# Designing a nanobody against bacterial ferrous iron transport protein A

The target, ferrous iron transport protein A: MKSLKESKCGETVTVQKLLGEGALKRRIMDMGITKGTSVYIRKVAPLGDPVEITVRGYELSIRKGDAENILVG

The starting nanobody: EVQLVESGGGLVQPGGSLRLSCAASGGTSPIVLMGWFRQAPGKEREFVAAILLRYGQTAYADSVKGRFTISADNSKNTAYLQMNSLKPEDTAVYYCAKRSRDGKDDWGQGTLVTVSS

Folding the sequences together gives this model.
């Protein structure tokens, strides 16, 4: 099981699990990134940071530290 | 029921500015994300900008970066979109959207922005 950070441009992945606690997890959930949600990878910047995604219609940027905590399948 | 009311649309010349407002009311769950989308004639609705209310984190479509600024007044559940350096390509109906903590998305009815000489 990989994280969102290892996902490739053009991929659509499904959120399997959120790691972490507290404010980090809350921020990820507020972006609409929750178990079972589809996430499309629009762009990946050099070194995997940030990852530009589309989730439920919103185009958001996810920093490496957040993306590492989002396990996908 | 949640209501989203947009205002501030209108006709403006290329290079001009407009400020859109979106007031949210009537919901029972805290609002966590507000955004703006737009739909031009004959095109699909596209993302413009969003703000995470608790954190102040913003996101923008590439086509508007550097020209548009989203902001919010959390005490009034209101988001704003400052649109500068407007181009004819920005002509569209602009829709406000919000996401509550329970994950529910709600949409406004839209406000027309026309950028024309």
């Amino acid at each position: 099981m990989k994280s969102l950070k290892e996902s490739k441009c053009g991929e659509t992945v499904t959120v399997q699990k959120l790691l972490g606690e507290g404010a980090l997890k809350r921020r990820i959930m507020d972006m609409g990134i929750t178990k079972g949600t589809s996430v499309y990878i629009r762009k990946v910047a050099p070194l995997g940071d940030p990852v530009e995604i589309t989730v439920r219609g919103y185009e958001l940027s996810i920093r490496k530290g957040d993306a590492e905590n989002i396990l996908v399948g | 029921e949640v209501q989203l009311v947009e205002s501030g649309g209108g006709l403006v010349q290329p290079g001009g500015s407009l400020r859109l407002s979106c007031a949210a009311s009537g919901g029972t769950s805290p609002i966590v994300l507000m955004g703006w989308f737009r739909q031009a004639p004959g095109k699909e609705r596209e993302f413009v900008a969003a703000i995470l209310l608790r954190y102040g984190q913003t996101a923008y479509a590439d086509s508007v970066k550097g020209r548009f600024t989203i902001s919010a007044d959390n005490s009034k559940n209101t988001a704003y979109l400052q649109m500068n350096s407007l181009k004819p390509e920005d002509t569209a109906v602009y829709y406000c959207a919000k996401r509550s903590r329970d994950g529910k998305d709600d949409w406004g009815q839209g406000t027309l922005v026309t950028v024309s000489s």

The site spans two stretches of the target. A helix presents the charged Arg26, Arg27 and Asp30 beside the hydrophobic Met31, while a loop and strand supply Arg56 through Leu60. Target Tyr58 lies among binder Leu33, Phe37, Phe47, Ala50 and Arg99. Residues are numbered sequentially along each chain, not by an antibody scheme.

All structures here are predicted, and each outcome comes from comparing computed interface scores rather than from measurement. Every step mutates the baseline, the best binder so far.

## 1. Tyr55Trp

With Tyr55Trp in CDR2, the modelled interface improves. Tyrosine rests against target Arg27 and hydrogen-bonds to its backbone. Tryptophan trades that bond for one to target Asp30 and spreads over Ala23, Arg26 and Arg27, so wider coverage of the helix probably explains the gain. Trp55 joins the baseline.

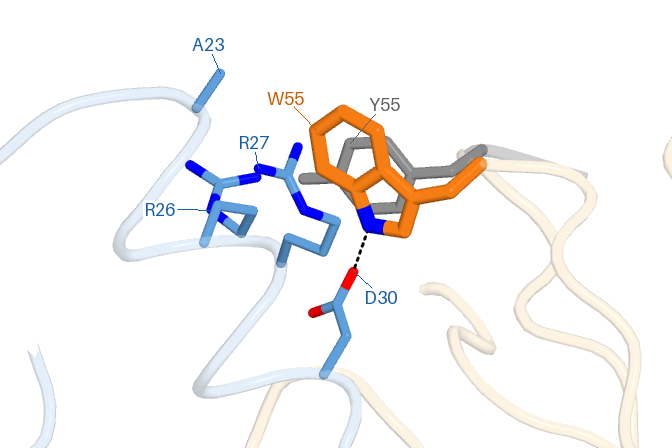
Tyr55Trp, with the old side chain in gray, the new one in orange, and target Ala23, Arg26, Arg27 and Asp30 in blue. Dashes in these pictures mark polar contacts in a single prediction; the text counts only contacts that most of the models share.

## 2. Trp55Leu

Trp55Leu gives a far poorer predicted binder. Leucine touches target Asp30 and Met31, but gives up Ala23, Arg26 and Arg27, and its side chain cannot hydrogen-bond. Contacts also shift elsewhere: binder Lys98 gains a backbone hydrogen bond to target Tyr58, for example, while binder Asp62 loses its salt bridge to target Lys43. Hydrophobicity alone seems no substitute for the indole, and Trp55 stays.

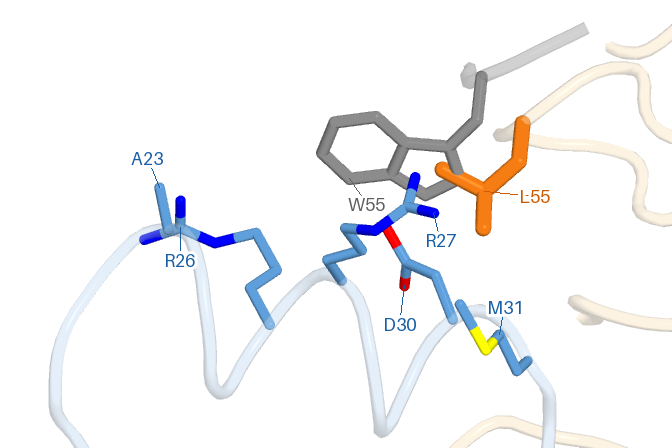
Trp55Leu beside target Ala23, Arg26, Arg27, Asp30 and Met31.

## 3. Leu33Pro, Leu52Phe, Arg101Glu and Gly103Glu

Together, Leu33Pro, Leu52Phe, Arg101Glu and Gly103Glu are far inferior by the score. In the baseline, these positions meet target Tyr58, the Asp30 and Met31 pair, Arg26 and Arg56, respectively. The variant cannot be placed reliably on the target. Proline might distort CDR1, or phenylalanine crowd the helix, but no one mutation can be blamed. None is kept.

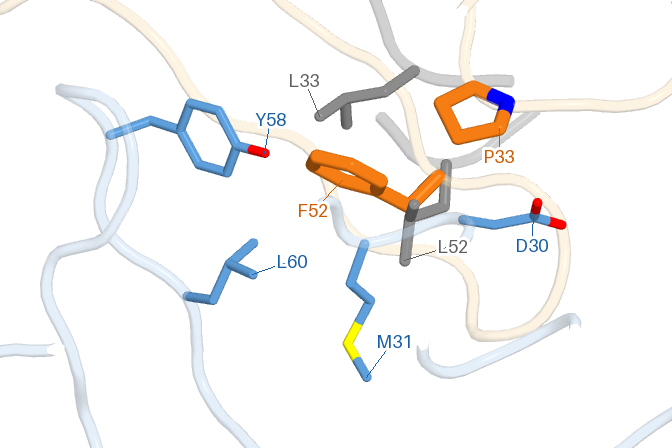
Leu52Phe and Leu33Pro with target Asp30, Met31, Tyr58 and Leu60.

## 4. Trp55His

The Trp55His variant is predicted to bind worse. Histidine preserves the hydrogen bond to target Asp30 and the contact with Arg27, but its smaller ring misses Ala23 and Arg26. This suggests that tryptophan's breadth contributes beyond its hydrogen bond. The baseline stands.

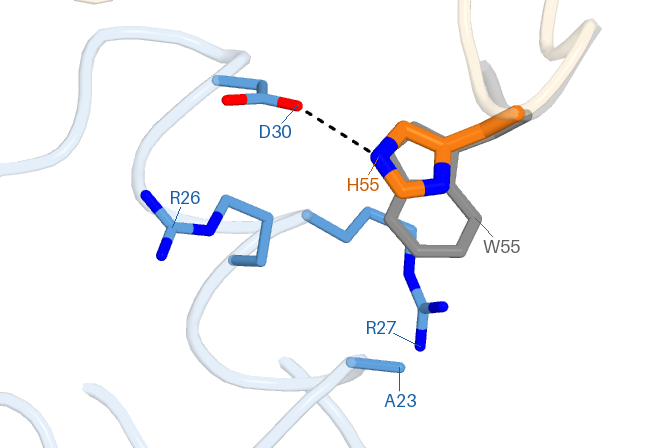
Trp55His against target Ala23, Arg26, Arg27 and Asp30.

## 5. Gly103Gln

Gly103Gln in CDR3 makes a better predicted binder. Glycine offers only a hydrogen bond from its backbone to target Arg56. Glutamine retains it, adds hydrogen bonds to target Arg56 and the backbone of Met29, and lies against target Thr34. An amide can both donate and accept hydrogen bonds, which plausibly suits it to linking helix and loop. Gln103 is carried forward.

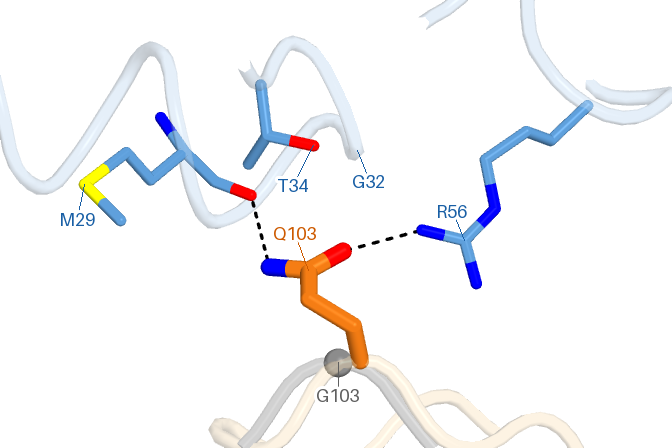
Gly103Gln among target Met29, Gly32, Thr34 and Arg56.

## 6. Ala97Leu

After Ala97Leu, at the base of CDR3, the modelled interface deteriorates sharply. Alanine only grazes target Tyr58, whereas leucine presses against it. However, binder Arg99 loses its packing with target Gly32 and Arg56, and binder Gln57 its hydrogen bond to the backbone of target Ser61. The added bulk appears to displace more useful contacts, so Ala97 remains.

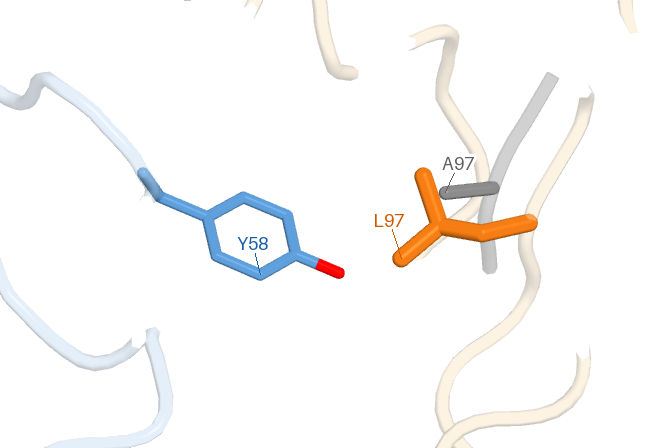
Ala97Leu next to target Tyr58.

## 7. Gly35Arg

Gly35Arg in CDR1 is far inferior by the score. Glycine sits at the edge of contact with target Tyr58, and the variant yields no trustworthy binding arrangement. There is probably too little room for a long, charged side chain. Gly35 is retained.

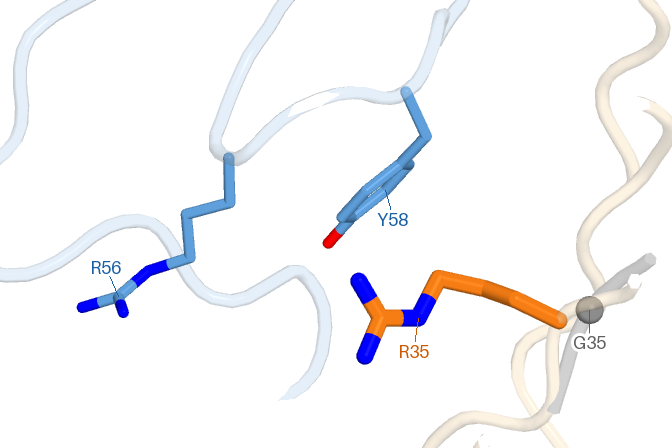
Gly35Arg near target Arg56 and Tyr58.

## 8. Val32Thr

Val32Thr in CDR1 leaves predicted binding about the same. Both residues touch target Asp30, and threonine also hydrogen-bonds to its backbone. Binder Lys98 and Arg99 gain hydrogen bonds to target Tyr58 and Arg56, respectively. The contacts do not explain why these additions bring no benefit, and the baseline keeps valine.

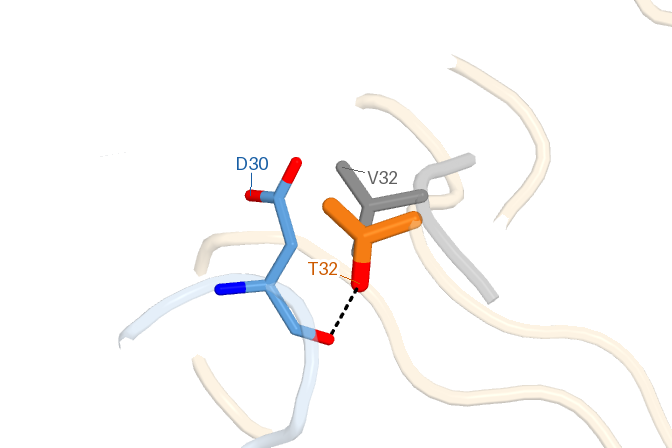
Val32Thr alongside target Asp30.

## 9. Asp102Asn

With Asp102Asn in CDR3, the modelled interface is essentially unchanged. Neither residue makes a lasting contact with the target, which is probably why removing the charge matters little. The mutation is not adopted.

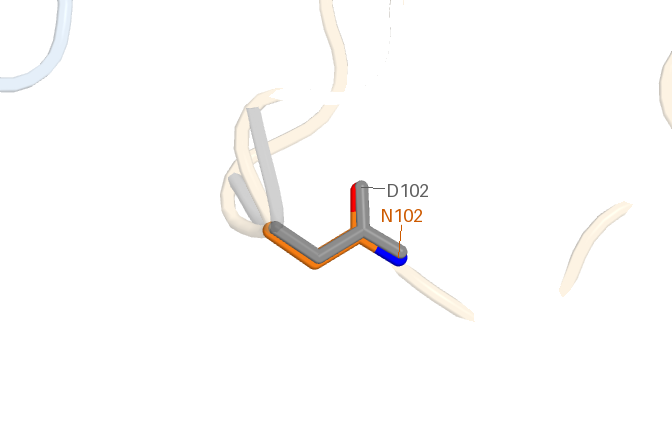
Asp102Asn, with no target residue near enough to draw.

## 10. Arg99Glu

The CDR3 variant Arg99Glu is predicted to bind much worse. Arginine hydrogen-bonds to the backbone of target Met31 and lies against target Gly32, Arg56 and Tyr58. Its charge is close to that of Arg56, so an acid might look attractive, yet no dependable complex emerges. The shorter glutamate probably cannot fill the same space, and Arg99 stays.

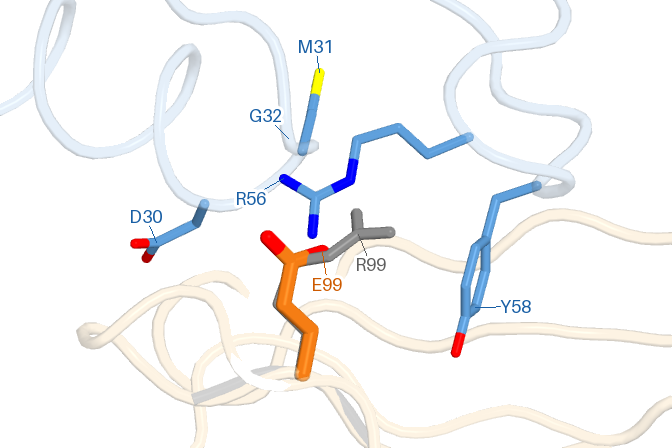
Arg99Glu laid onto the earlier design's pose, with target Asp30, Met31, Gly32, Arg56 and Tyr58.

## 11. Leu33Met, Arg54Trp, Trp55Glu and Gln103Tyr

Combining Leu33Met, Arg54Trp, Trp55Glu and Gln103Tyr gives a much poorer predicted binder. Met33 adds contact with target Met31. Trp54 removes a positive charge near target Arg26 but finds no stable partner. Glu55 touches target Arg27, lacks the indole's other contacts and brings negative charge near target Asp30. Tyr103 rests on target Met29 and Thr34 without glutamine's side-chain hydrogen bonds. The changes at 55 and 103 are plausible causes, though neither is isolated. The set is discarded.

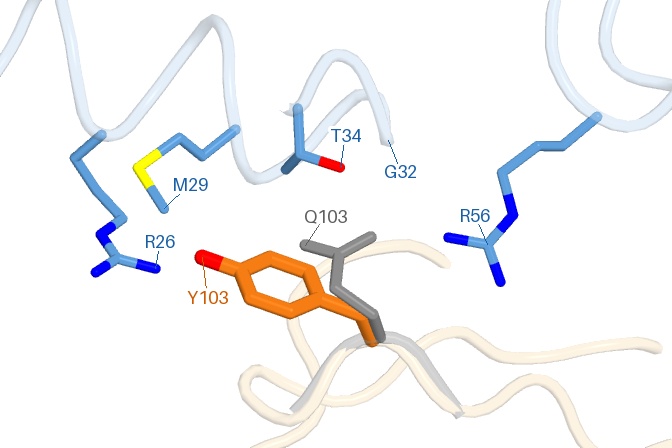
Gln103Tyr with target Arg26, Met29, Gly32, Thr34 and Arg56.

## 12. Arg54Lys

Arg54Lys in CDR2 scores about level with the baseline. Arginine sits near the like charge of target Arg26, while lysine has no consistent target contact. Position 54 seems to contribute little in this background, and arginine remains.

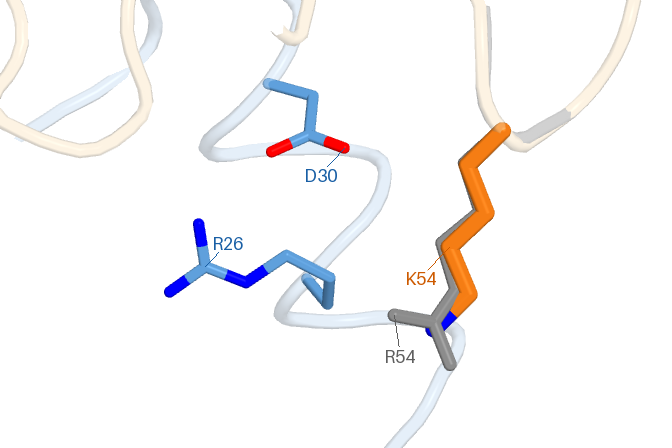
Arg54Lys near target Arg26 and Asp30.

## 13. Leu33Met, Met34Trp, Trp55Asp and Gln57Tyr

Combining Leu33Met, Met34Trp, Trp55Asp and Gln57Tyr gives a design that is superior by the score. Met33 reaches target Met31 as well as Tyr58. Binder Trp34 brushes target Tyr58, where methionine had no lasting contact, and binder Tyr57 preserves glutamine's hydrogen bond to the backbone of target Ser61.

Asp55 exchanges tryptophan's broad contacts for a salt bridge with target Arg27. Binder Leu52 and Arg54 now also lean on Arg27, and Arg54 forms a salt bridge with target Asp30. CDR2 seems to hold the helix in a different way, through complementary charges, although the gain cannot be assigned to one mutation. All four enter the baseline.

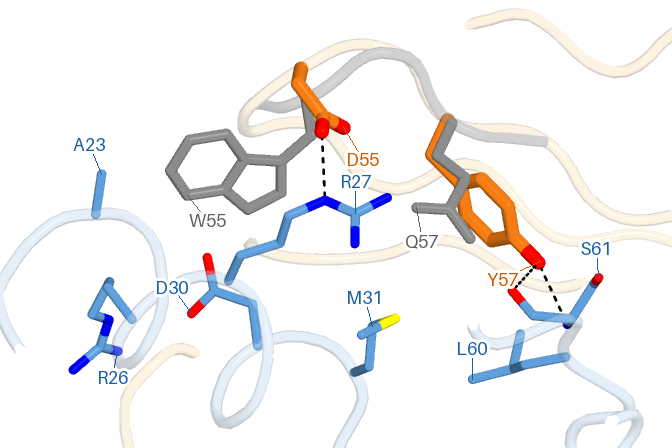
Trp55Asp and Gln57Tyr with target Ala23, Arg26, Arg27, Asp30, Met31, Leu60 and Ser61.

## 14. Met33Trp

With Met33Trp, the modelled interface deteriorates severely. The flexible methionine fits against target Met31 and Tyr58, whereas the variant's placement is uncertain. A rigid indole is probably too large for this space, so Met33 stays.

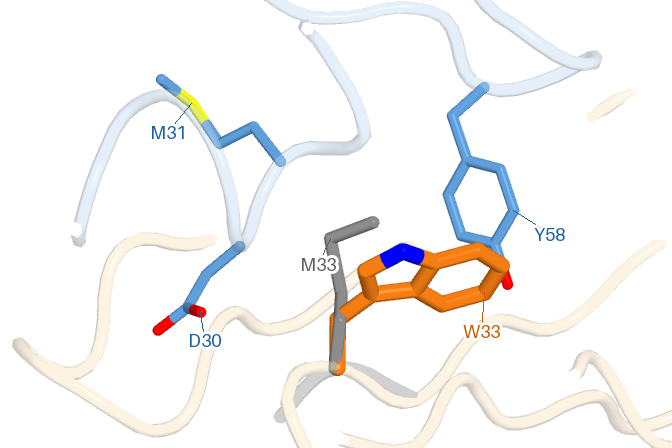
Met33Trp superimposed on the earlier design's pose, beside target Asp30, Met31 and Tyr58.

## 15. Asp55Gly, Arg99Ile, Arg101Lys and Asp105Ile

A design carrying Asp55Gly, Arg99Ile, Arg101Lys and Asp105Ile is predicted to bind far worse. It removes the acids that pair with target Arg27 and Arg56, along with the arginine that bonds to the backbone of target Met31. Binder Arg101 only skims target Arg26. Losing several polar anchors is a likely cause, but there is no reliable structure to confirm it. The baseline is unchanged.

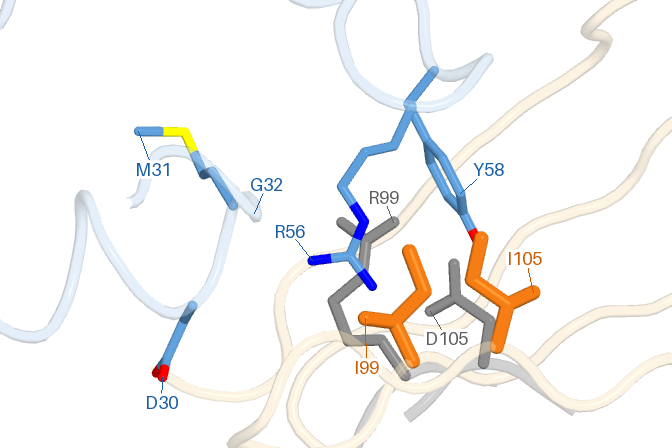
Arg99Ile and Asp105Ile laid onto the earlier design's pose, with target Asp30, Met31, Gly32, Arg56 and Tyr58.

## 16. Leu52Gln, Arg54Gly, Ala97Gly and Asp105Glu

Leu52Gln, Arg54Gly, Ala97Gly and Asp105Glu together make a far poorer predicted binder. Gln52 still touches target Met31 and gains a hydrogen bond to the backbone of Arg27, but loses leucine's packing with target Arg27 and Asp30. Gly54 forfeits the salt bridge to target Asp30 and the contacts with Arg26 and Arg27. Gly97 still grazes target Tyr58, and Glu105 keeps the salt bridge to target Arg56, although binder Arg99 no longer rests on that residue. A looser CDR2 grip on the helix may be responsible, but the effects cannot be separated. None is adopted.

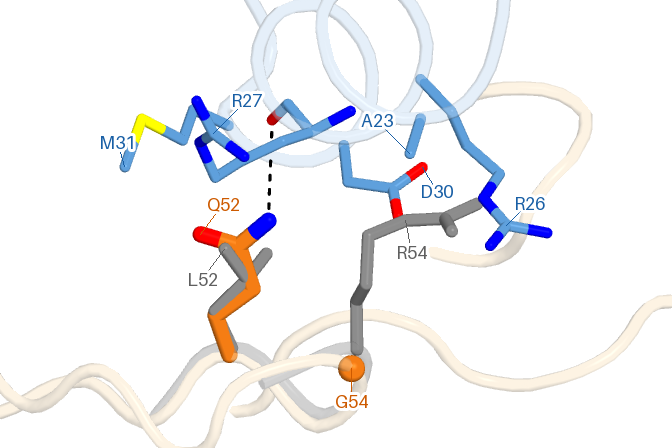
Leu52Gln and Arg54Gly facing target Ala23, Arg26, Arg27, Asp30 and Met31.

## 17. Arg99Tyr

Arg99Tyr makes little difference to predicted binding. Tyrosine keeps contact with target Gly32 and Arg56 and adds Asp30, but loses target Tyr58 and the hydrogen bond to Met31. Binder Gln103 also loses its hydrogen bonds to the target. Ring packing and relief of charge repulsion may offset these losses. The baseline retains Arg99.

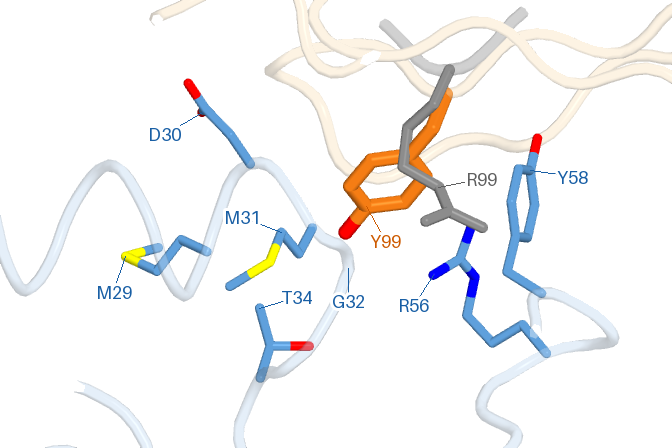
Arg99Tyr among target Met29, Asp30, Met31, Gly32, Thr34, Arg56 and Tyr58.

## 18. Met33Leu

The reversion Met33Leu is about equal by the score. Leucine keeps target Tyr58 but does not reach Met31. That extra contact therefore seems dispensable, and the gain in step 13 probably lies with the other three mutations. Met33 is left in place.

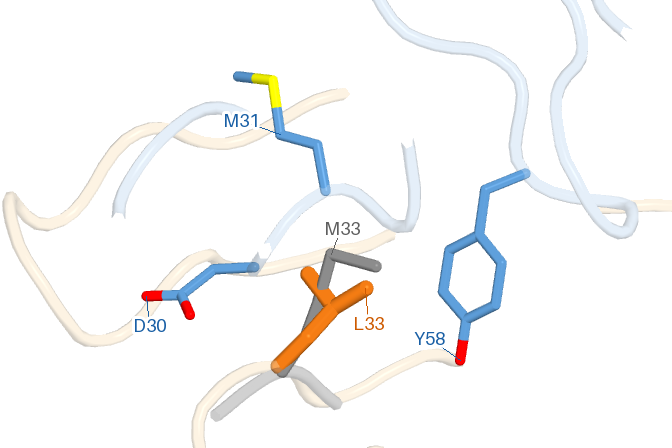
Met33Leu beside target Asp30, Met31 and Tyr58.

## The resulting design

The best design overall comes from step 13: EVQLVESGGGLVQPGGSLRLSCAASGGTSPIVMWGWFRQAPGKEREFVAAILLRDGYTAYADSVKGRFTISADNSKNTAYLQMNSLKPEDTAVYYCAKRSRDQKDDWGQGTLVTVSS

It differs from the start by Leu33Met, Met34Trp, Tyr55Asp, Gln57Tyr and Gly103Gln. It is a far better predicted binder, with a confidently modelled interface.

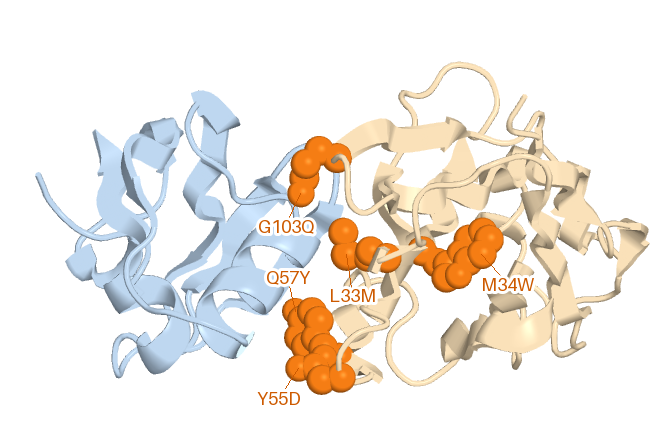
The whole final complex, with the target in pale blue, the binder in pale orange and the side chains that differ from the start as orange spheres.

## What this target wants from a binder

Around target Tyr58, the predictions favor a close hydrophobic fit, with leucine or methionine at binder position 33 and small residues at 35 and 97. Binder Phe37, Phe47 and Ala50 complete this surface, though they remain untested.

Along the target helix, they favor either a broad tryptophan at binder position 55 or, in the best design, Asp55 and Arg54 paired with target Arg27 and Asp30, with binder Leu52 packed alongside. Near target Arg56, the favored CDR3 has a hydrogen-bonding glutamine at 103 and a large residue, arginine or tyrosine, at 99. An acid at 105 supplies a salt bridge, although its value is never tested alone.

The predictions argue against tryptophan at 33, added bulk at 35 or 97, leucine or histidine in place of Trp55, glutamate at 99, and stripping several anchors at once. A new contact is best judged together with the contacts it displaces.